Engineer: Which surface does the binder cover on this target, the anti-sigma factor antagonist from Poribacteria bacterium?

The target sequence is: MQVNVRHKGNITILDIEGKVIGADALALKSIIDQQIEAANNEAEQEEKLNLILNMERVQMMDSSGLGVLVASYTTIRRNDGRVVLLNLGGNIRSLIVMAKLMTIFDCYNTEAEAIGHFL

The starting nanobody is: QVQLQESGGGLVQAGGSLRLSCAASGSISSFDLLGWYRQAPGKEREFVAAITSSGSLKYRDSVKGRFTISRDNAKNTVYLQMNSLKPEDTAVYYCAAGRVSDSTIFDYWGQGTQVTVSS

A model of the two together, with the target as the first chain:
């Protein structure tokens, strides 16, 4: 699993590639937690984390991966941040639907629409 | 380099309507995001409305149902129809444009047009 971190204004974008399973799910959680910590250290601006998880190149996700998404959502919202999903593949979308998580996550098909969420 | 120029501002009584226009010096179809911001004296510039290249719309809660953003790609023009105007809508209104490839959400801004709503 590889994760590329991008910034666009006050929005953080994680480009996730590969399989989010087992230990790689924990690595993803650690990366997300680092973004939460960085946002909390913005003392002068009191910025909240605005996070896009770009799922375009996620090939596979197990229950550990889904658990990380839910845990990260909860932590981000507790810190007054927001998180959305971008470019869900058909099988990943099916997993999220079957786990009844579509009511929790806002999902977008283009980066411009995902950015629009935070406007 | 694209330039944006607003027009259509002015003085209007509460309950009235105005239509703002934003003329672009180049094609607006190349932008992923088009929007309107406003700034009242002594306040921070705040988001009003946006439209994505796919046609998705976003509005500030306080203007929903009263304001409508639209675009005419053939005329390279973005519009803001403002109905049921209130004194709190008094501000300088700015047109903005951006691309997902840019480092910020909106990189192109107009000079602004004054809207004044009298009670």
């Amino acid at each position: 699993m590889q994760v590329n971190v991008r910034h666009k204004g006050n929005i953080t974008i994680l480009d996730i590639e590969g399989k989010v399973i087992g230990a790689d799910a924990l690595a993803l959680k650690s990366i997300i937690d680092q973004q939460i910590e960085a946002a909390n250290n913005e003392a002068e601006q009191e910025e909240k984390l605005n996070l896009i998880l770009n799922m375009e190149r996620v090939q596979m996700m197990d229950s550990s991966g889904l658990g990380v998404l839910v845990a990260s959502y909860t932590t981000i919202r507790r810190n007054d941040g927001r998180v959305v999903l971008l470019n869900l593949g058909g099988n990943i979308r099916s997993l999220i639907v079957m786990a009844k998580l579509m009511t929790i996550f806002d999902c977008y098909n283009t980066e411009a629409e995902a950015i629009g969420h935070f406007l | 380099q694209v330039q944006l120029q607003e027009s259509g501002g002015g003085l209007v009584q509460a309950g009235g309507s105005l239509r703002l226009s934003c003329a672009a010096s180049g094609s607006i179809s190349s932008f992923d995001l088009l929007g309107w911001y406003r700034q009242a004296p002594g306040k921070e510039r705040e988001f009003v409305a946006a439209i994505t290249s796919s046609g998705s719309l976003k509005y500030r809660d306080s203007v929903k149902g009263r304001f409508t953003i639209s675009r005419d790609n053939a005329k390279n023009t973005v519009y803001l129809q403002m109905n049921s105007l209130k004194p709190e809508d008094t501000a300088v209104y700015y047109c903005a444009a951006g691309r997902v490839s840019d480092s910020t959400i909106f990189d192109y801004w107009g000079q602004g047009t004054q809207v004044t709503v009298s009670s």

Analyst: It covers the target's C-terminal helix and tail, from Glu111 to Leu119, and the neighbouring strands and turn from His7 to Ile11. Numbering is sequential along each chain, with no antibody scheme. Every structure and binding effect here is computed, not measured.

The binder's CDR2 meets target Glu113, its CDR3 lies across target Lys8 and Ile115, and its framework Phe47 rests on target Leu119.

Engineer: The first trial gives the binder asparagine in place of Ser54 and tryptophan in place of Ser103. What happens?

Analyst: It scores far below the start. Ser54 hydrogen-bonds to target Glu113, and Ser103 shares a backbone hydrogen bond with target Gly9. The variant has no reliable placement, so crowding is only a guess, and neither mutation can be singled out.

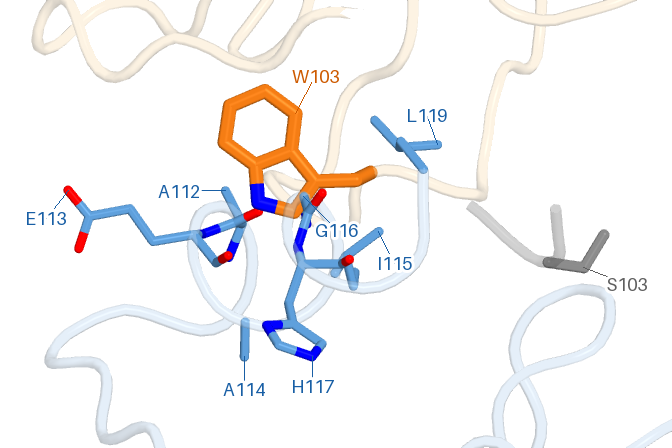
Tryptophan in place of Ser103, overlaid on the earlier pose, with the old side chain gray, the new one orange and target residues including Ile115 and Leu119 blue. The close-ups each come from a single predicted structure, whose polar contacts are dashed; the text counts only contacts that most of the models share.

Engineer: What about aspartate in place of Ser103, alone?

Analyst: That is expected to enhance affinity, and it becomes the current lead. The backbone bond to target Gly9 goes, and the aspartate only grazes target His7, Lys8 and Gly9. Those contacts don't explain the gain, though attraction to the positive lysine might.

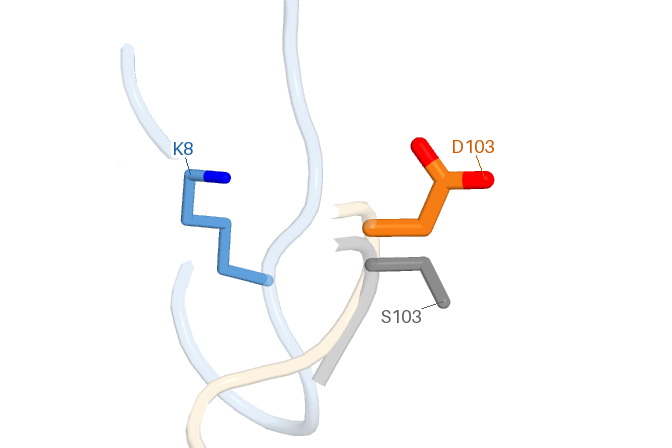
Aspartate in place of Ser103, with target Lys8.

Engineer: And glutamate in place of Asp32, with glycine in place of Ala50?

Analyst: The predicted effect is negative. In CDR1, the longer glutamate settles against target Ala112, which aspartate hardly reaches. In CDR2, glycine gives up alanine's light touch on target Leu119. Added backbone flexibility could be the cost, but either mutation may be responsible.

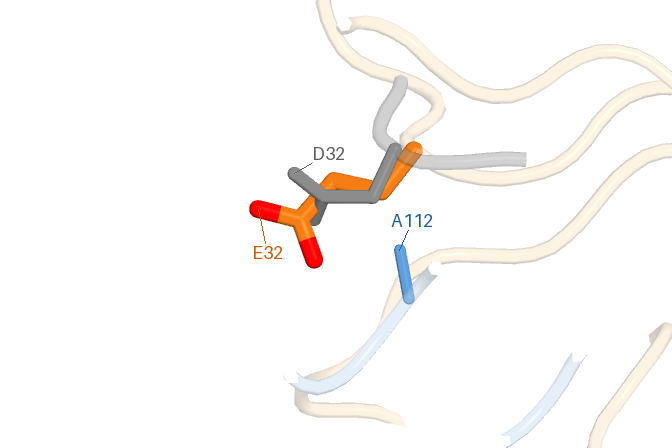
Glutamate in place of Asp32, with target Ala112.

Engineer: How does leucine in place of Thr52 fare with threonine in place of Ser56?

Analyst: The modelled interface improves, and both join Asp103 in the current lead. Thr52 lies against target Ala112 and Glu113, leucine against Glu113 only, and Thr56 keeps serine's hydrogen bond to that glutamate. Binder Lys58 shifts from target His117 and Leu119 to Gly116, while binder Leu33 loses target Ala112. Leucine may suit the glutamate's nonpolar stem, and threonine may hold its hydroxyl more steadily, but the credit belongs to the pair.

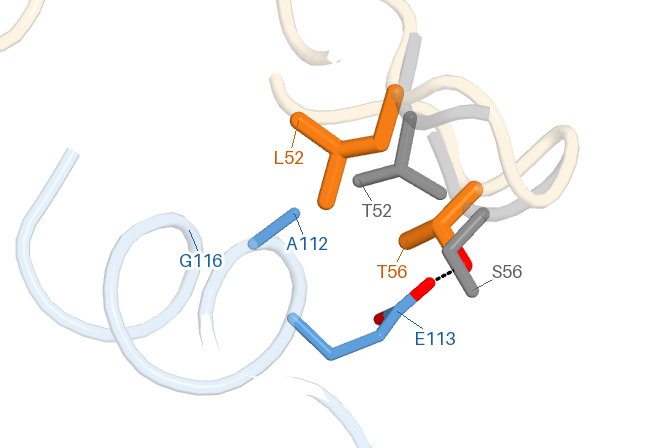
Leucine in place of Thr52 and threonine in place of Ser56, with target Ala112, Glu113 and Gly116.

Engineer: What does tryptophan in place of Ala50 do?

Analyst: It is predicted to be severely damaging. Alanine just brushes target Leu119, and with tryptophan no convincing complex emerges. The large indole ring probably lacks room.

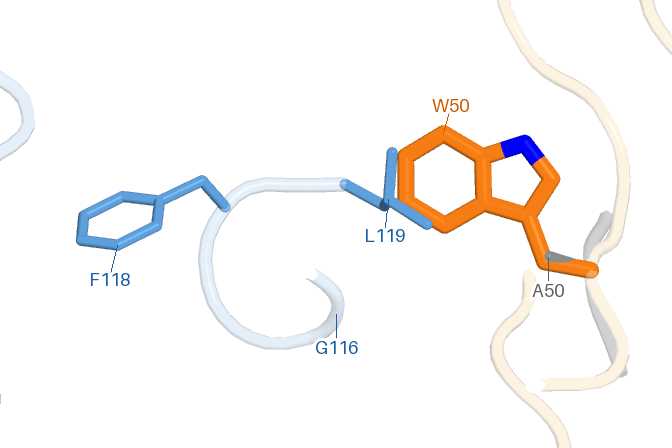
Tryptophan in place of Ala50, overlaid on the earlier pose, with target Gly116, Phe118 and Leu119.

Engineer: In CDR3, how about tryptophan in place of Val100 and lysine in place of Asp103?

Analyst: Together they are expected to reduce affinity sharply. Tryptophan keeps the backbone hydrogen bond to target Lys8, but exchanges valine's contact with target Glu111 and Ala112 for Lys8, Glu111 and Ile115. Lys103 regains the backbone bond to target Gly9. The contacts show no obvious defect, though a positive charge near target Lys8 or an awkwardly fitting ring could be costly.

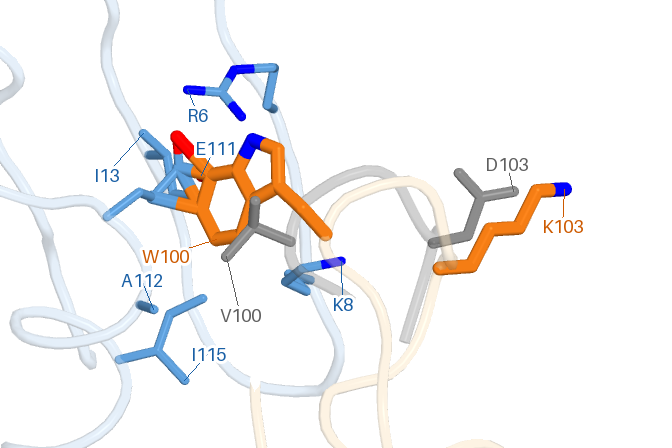
Tryptophan in place of Val100 and lysine in place of Asp103, with target Lys8, Glu111, Ala112 and Ile115.

Engineer: What follows from histidine in place of Thr56 and threonine in place of Lys58?

Analyst: The variant scores far below the current lead. Thr56 hydrogen-bonds to target Glu113 and Lys58 leans on target Gly116, but where their replacements sit is uncertain. Histidine may imitate a small hydroxyl poorly, and threonine lacks lysine's reach.

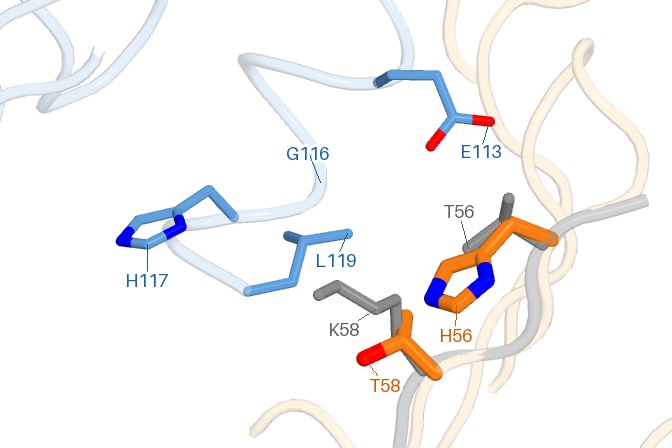
Histidine in place of Thr56 and threonine in place of Lys58, overlaid on the earlier pose, with target Glu113 and Gly116.

Engineer: And glutamate in place of Asp102, with tyrosine in place of Ile105?

Analyst: The modelled interface deteriorates greatly. Position 102 retains its backbone bond to target Lys8. Tyrosine keeps isoleucine's contacts with target Lys8, Ile11 and Ile115, adds Gly9 and Leu119, and hydrogen-bonds to Asn10. Touching more residues need not mean a better fit: the ring may be too big for this nonpolar patch, although the glutamate could also contribute.

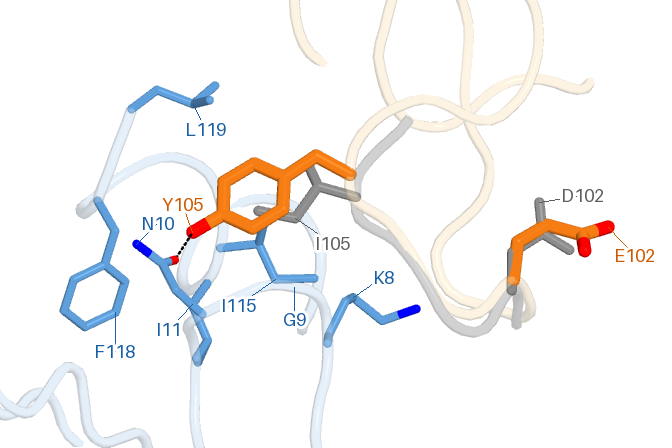
Glutamate in place of Asp102 and tyrosine in place of Ile105, with target Lys8, Asn10, Ile11 and Ile115.

Engineer: What if the only mutation is alanine in place of Ile105?

Analyst: The predicted effect is strongly negative. Where isoleucine spans target Lys8, Ile11 and Ile115, alanine scarcely reaches Ile115, and binder Lys58 also loses target Gly116. This suggests that isoleucine's hydrophobic bulk anchors the binder between strand and helix.

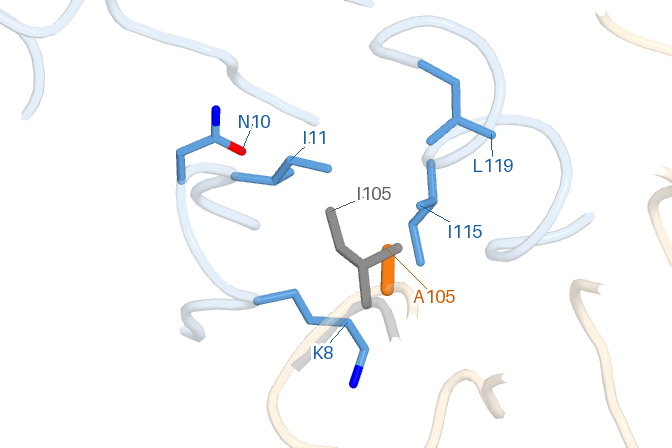
Alanine in place of Ile105, with target Lys8, Ile11 and Ile115.

Engineer: How do valine in place of Leu52 and leucine in place of Ile105 compare?

Analyst: They score below the current lead. Valine contacts target Ala112 as well as Glu113, binder Ser54 gains packing against that glutamate, and binder Lys58 reaches target Leu119. Leu105, however, retains only target Lys8, losing Ile11 and Ile115. Side-chain shape plausibly matters there, though the pairing leaves the cause open.

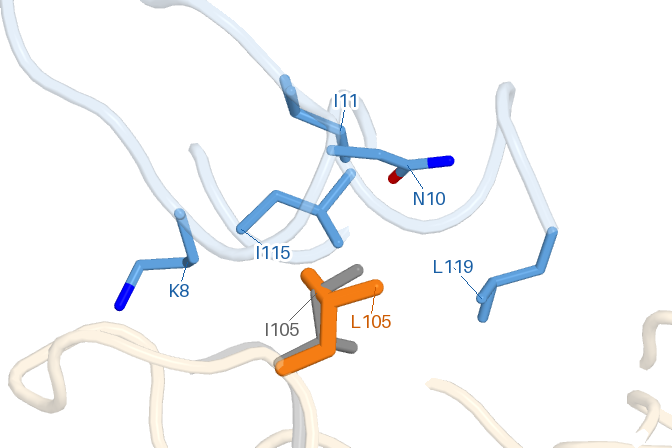
Leucine in place of Ile105, with target Lys8, Ile11 and Ile115.

Engineer: And isoleucine in place of Leu52?

Analyst: It is predicted to be tolerated, with essentially no change, so leucine stays. Isoleucine keeps target Glu113 and adds Ala112, while binder Ser54 gains packing against the glutamate. Either branching pattern seems to serve here.

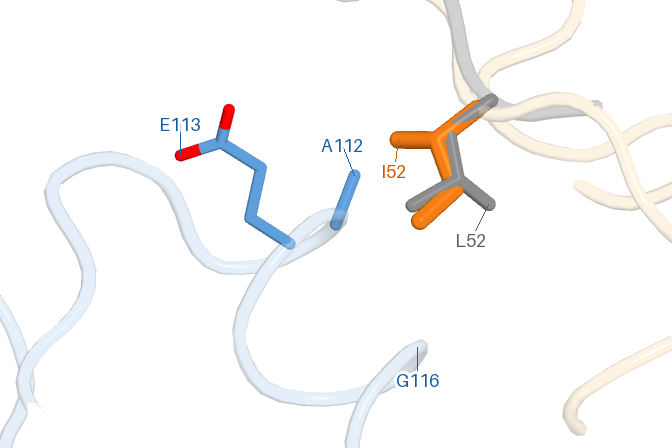
Isoleucine in place of Leu52, with target Ala112, Glu113 and Gly116.

Engineer: What about isoleucine in place of Ala50?

Analyst: That is expected to reduce affinity greatly. Alanine's faint contact with target Leu119 gives way to a complex with no dependable arrangement. Taken with the tryptophan result, this suggests a tight space, even though alanine itself contributes little contact.

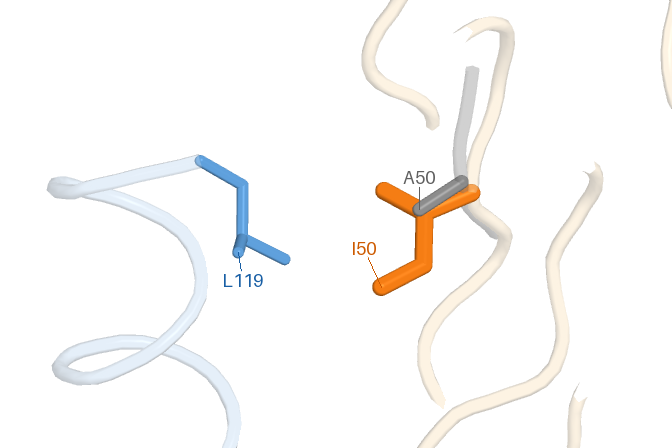
Isoleucine in place of Ala50, with target Leu119.

Engineer: What comes of serine in place of Asp103 and glutamate in place of Thr104?

Analyst: The pair is predicted to be advantageous, and it enters the current lead alongside Leu52 and Thr56. Before and after, both positions only skim target Lys8 and Gly9, and position 103 also His7, so contacts offer no explanation. The negative charge moves one residue along, perhaps suiting target Lys8 better, but glutamate is never tested alone.

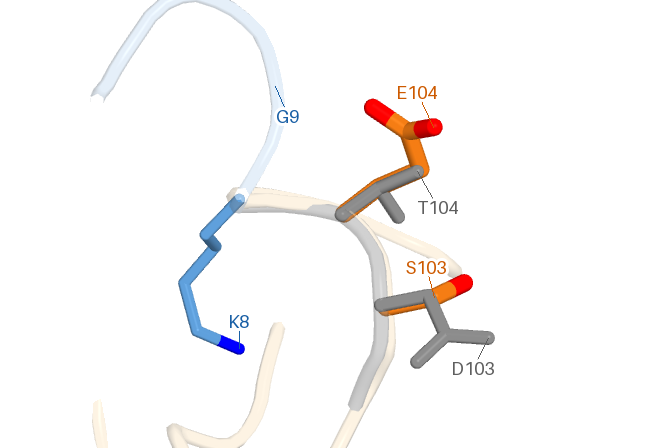
Serine in place of Asp103 and glutamate in place of Thr104, with target Lys8 and Gly9.

Engineer: How about valine in place of Lys58 and tyrosine in place of Phe106?

Analyst: This scores far below the current lead. Lys58 now rests on target Gly116 and hydrogen-bonds to its backbone, while Phe106 lightly touches target Leu119. The variant cannot be placed with confidence. Valine's side chain cannot make that bond, which may matter, as may tyrosine's added hydroxyl.

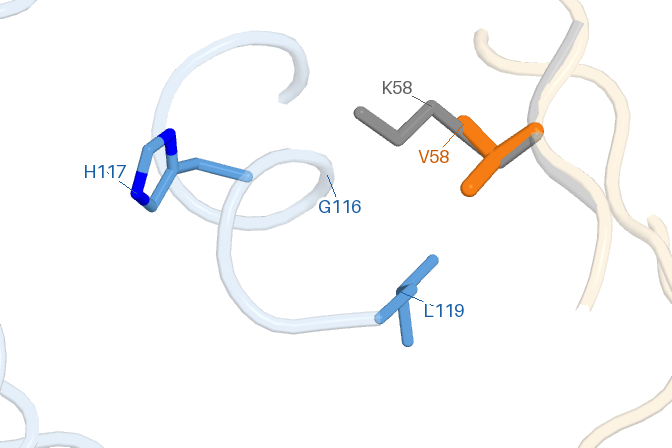
Valine in place of Lys58, overlaid on the earlier pose, with target Gly116, His117 and Leu119.

Engineer: And asparagine in place of Leu52, with arginine in place of Thr56?

Analyst: The combination is predicted to be highly damaging. Both original residues press against target Glu113, with Thr56 hydrogen-bonding to it, and the variant has no trustworthy binding geometry. Arginine complements the glutamate's charge, but may be too long for a spot that a short hydroxyl already reaches.

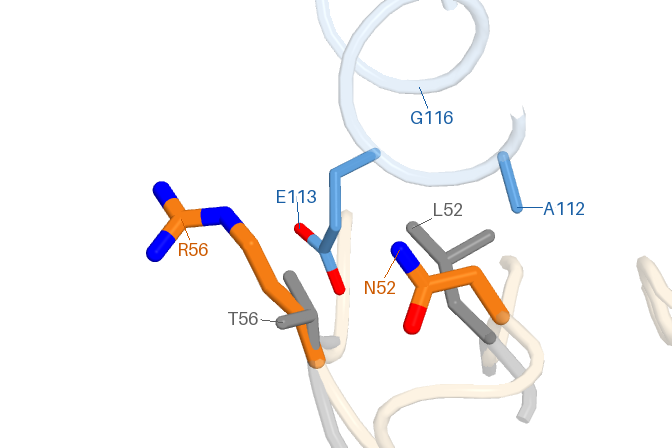
Asparagine in place of Leu52 and arginine in place of Thr56, overlaid on the earlier pose, with target Ala112 and Glu113.

Engineer: What if serine in place of Leu52 accompanies arginine in place of Thr56?

Analyst: Again the predicted effect is strongly negative. The same contacts with target Glu113 are at stake, and the placement is again unresolved. Both trials add arginine, but both also make position 52 polar, so arginine alone cannot take the blame.

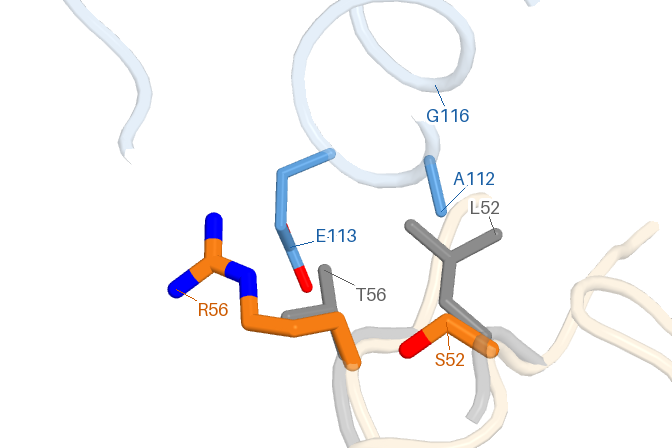
Serine in place of Leu52 and arginine in place of Thr56, overlaid on the earlier pose, with target Ala112 and Glu113.

Engineer: And tryptophan in place of Leu52, with serine in place of Thr56?

Analyst: The modelled interface deteriorates severely. Tryptophan leaves target Glu113 for Ala112, Gly116 and Leu119, hydrogen-bonding to the Ala112 backbone. Serine still bonds to target Glu113 but lacks threonine's packing. Binder Val100 loses target Glu111, although binder Arg99 and Ser103 gain backbone bonds to target Lys8 and Gly9. The ring may be shifting how the whole binder sits.

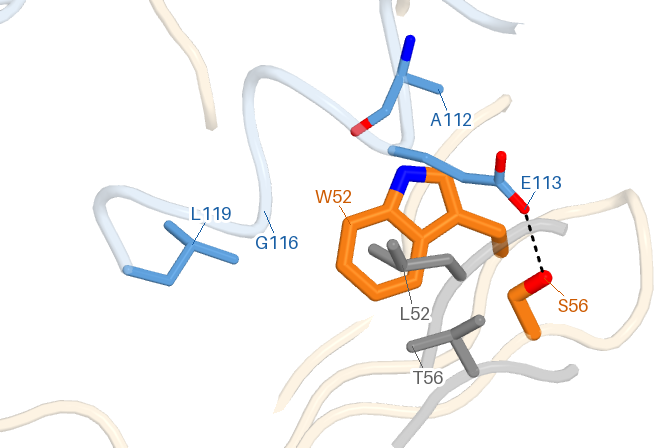
Tryptophan in place of Leu52 and serine in place of Thr56, with target Ala112, Glu113, Gly116 and Leu119.

Engineer: What do tyrosine in place of Ser54 and lysine in place of Val100 do?

Analyst: They are expected to reduce affinity steeply. Ser54 hydrogen-bonds to target Glu113, while Val100 sits against target Glu111 and Ala112 and bonds through its backbone to target Lys8. The new contacts cannot be read reliably, but either site may need a compact side chain.

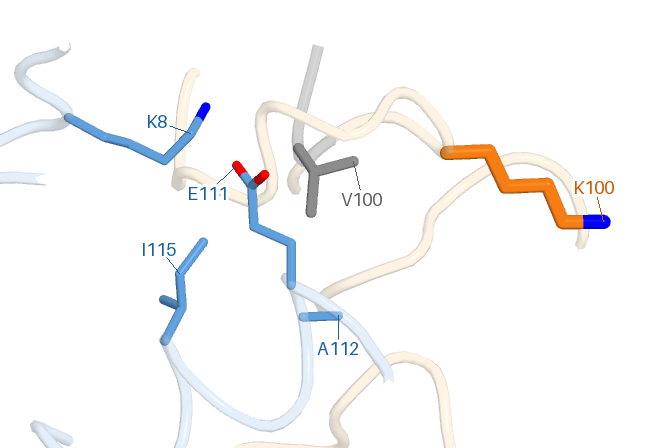
Lysine in place of Val100, overlaid on the earlier pose, with target Lys8, Glu111 and Ala112.

Engineer: How about glutamine in place of Lys58 and histidine in place of Glu104?

Analyst: That variant scores far below the current lead. Lys58 bonds to the backbone of target Gly116, and Glu104 sits loosely by target Lys8 and Gly9. No credible arrangement appears for their replacements, and losing either charge could contribute.

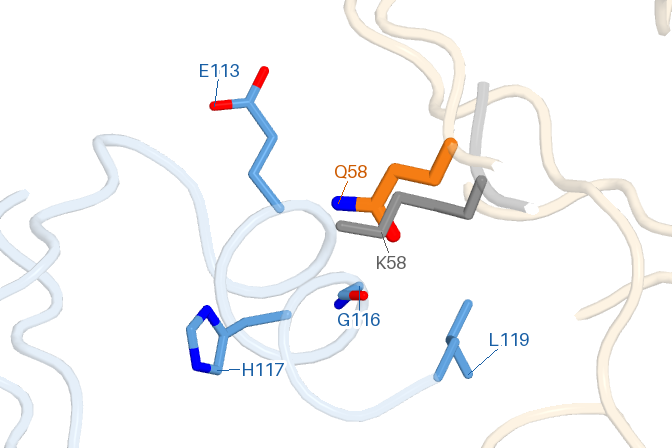
Glutamine in place of Lys58, with target Glu113, Gly116, His117 and Leu119.

Engineer: Which design comes out best overall?

Analyst: The one with leucine in place of Thr52, threonine in place of Ser56 and glutamate in place of Thr104, with position 103 back at serine. It scores far above the start, and its predicted interface is moderately confident.

Its sequence is: QVQLQESGGGLVQAGGSLRLSCAASGSISSFDLLGWYRQAPGKEREFVAAILSSGTLKYRDSVKGRFTISRDNAKNTVYLQMNSLKPEDTAVYYCAAGRVSDSEIFDYWGQGTQVTVSS

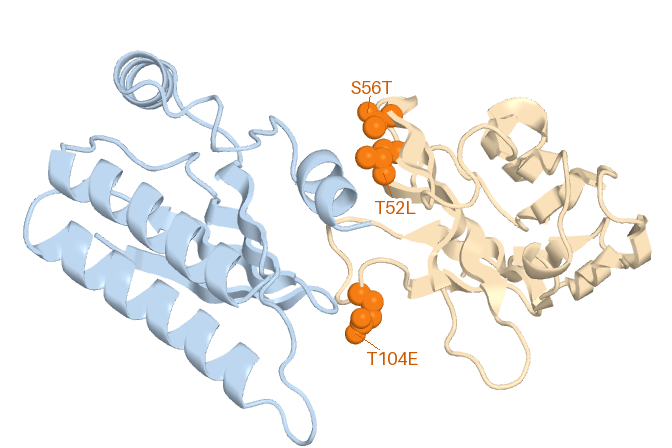
The whole final complex, with the target pale blue, the binder pale orange and side chains that differ from the start as orange spheres.

Engineer: So what does this target want from a binder?

Analyst: In CDR3, the predictions favor isoleucine at 105 against target Lys8, Ile11 and Ile115, and compact valine at 100 against target Glu111 and Ala112. The backbones of binder residues 100 and 102 hold target Lys8, and an acidic residue at 103 or 104 appears helpful.

In CDR2, they favor surrounding target Glu113 with leucine or isoleucine at 52 and small hydroxyl side chains at 54 and 56. Binder Lys58 reaches the backbone of target Gly116, and framework Phe47 covers target Leu119.

They most clearly disfavor bulk at binder position 50 and trimming Ile105 to alanine. Paired mutations also argue, less directly, against large rings at 52, 54, 100 or 105, arginine or histidine at 56, and replacing Lys58.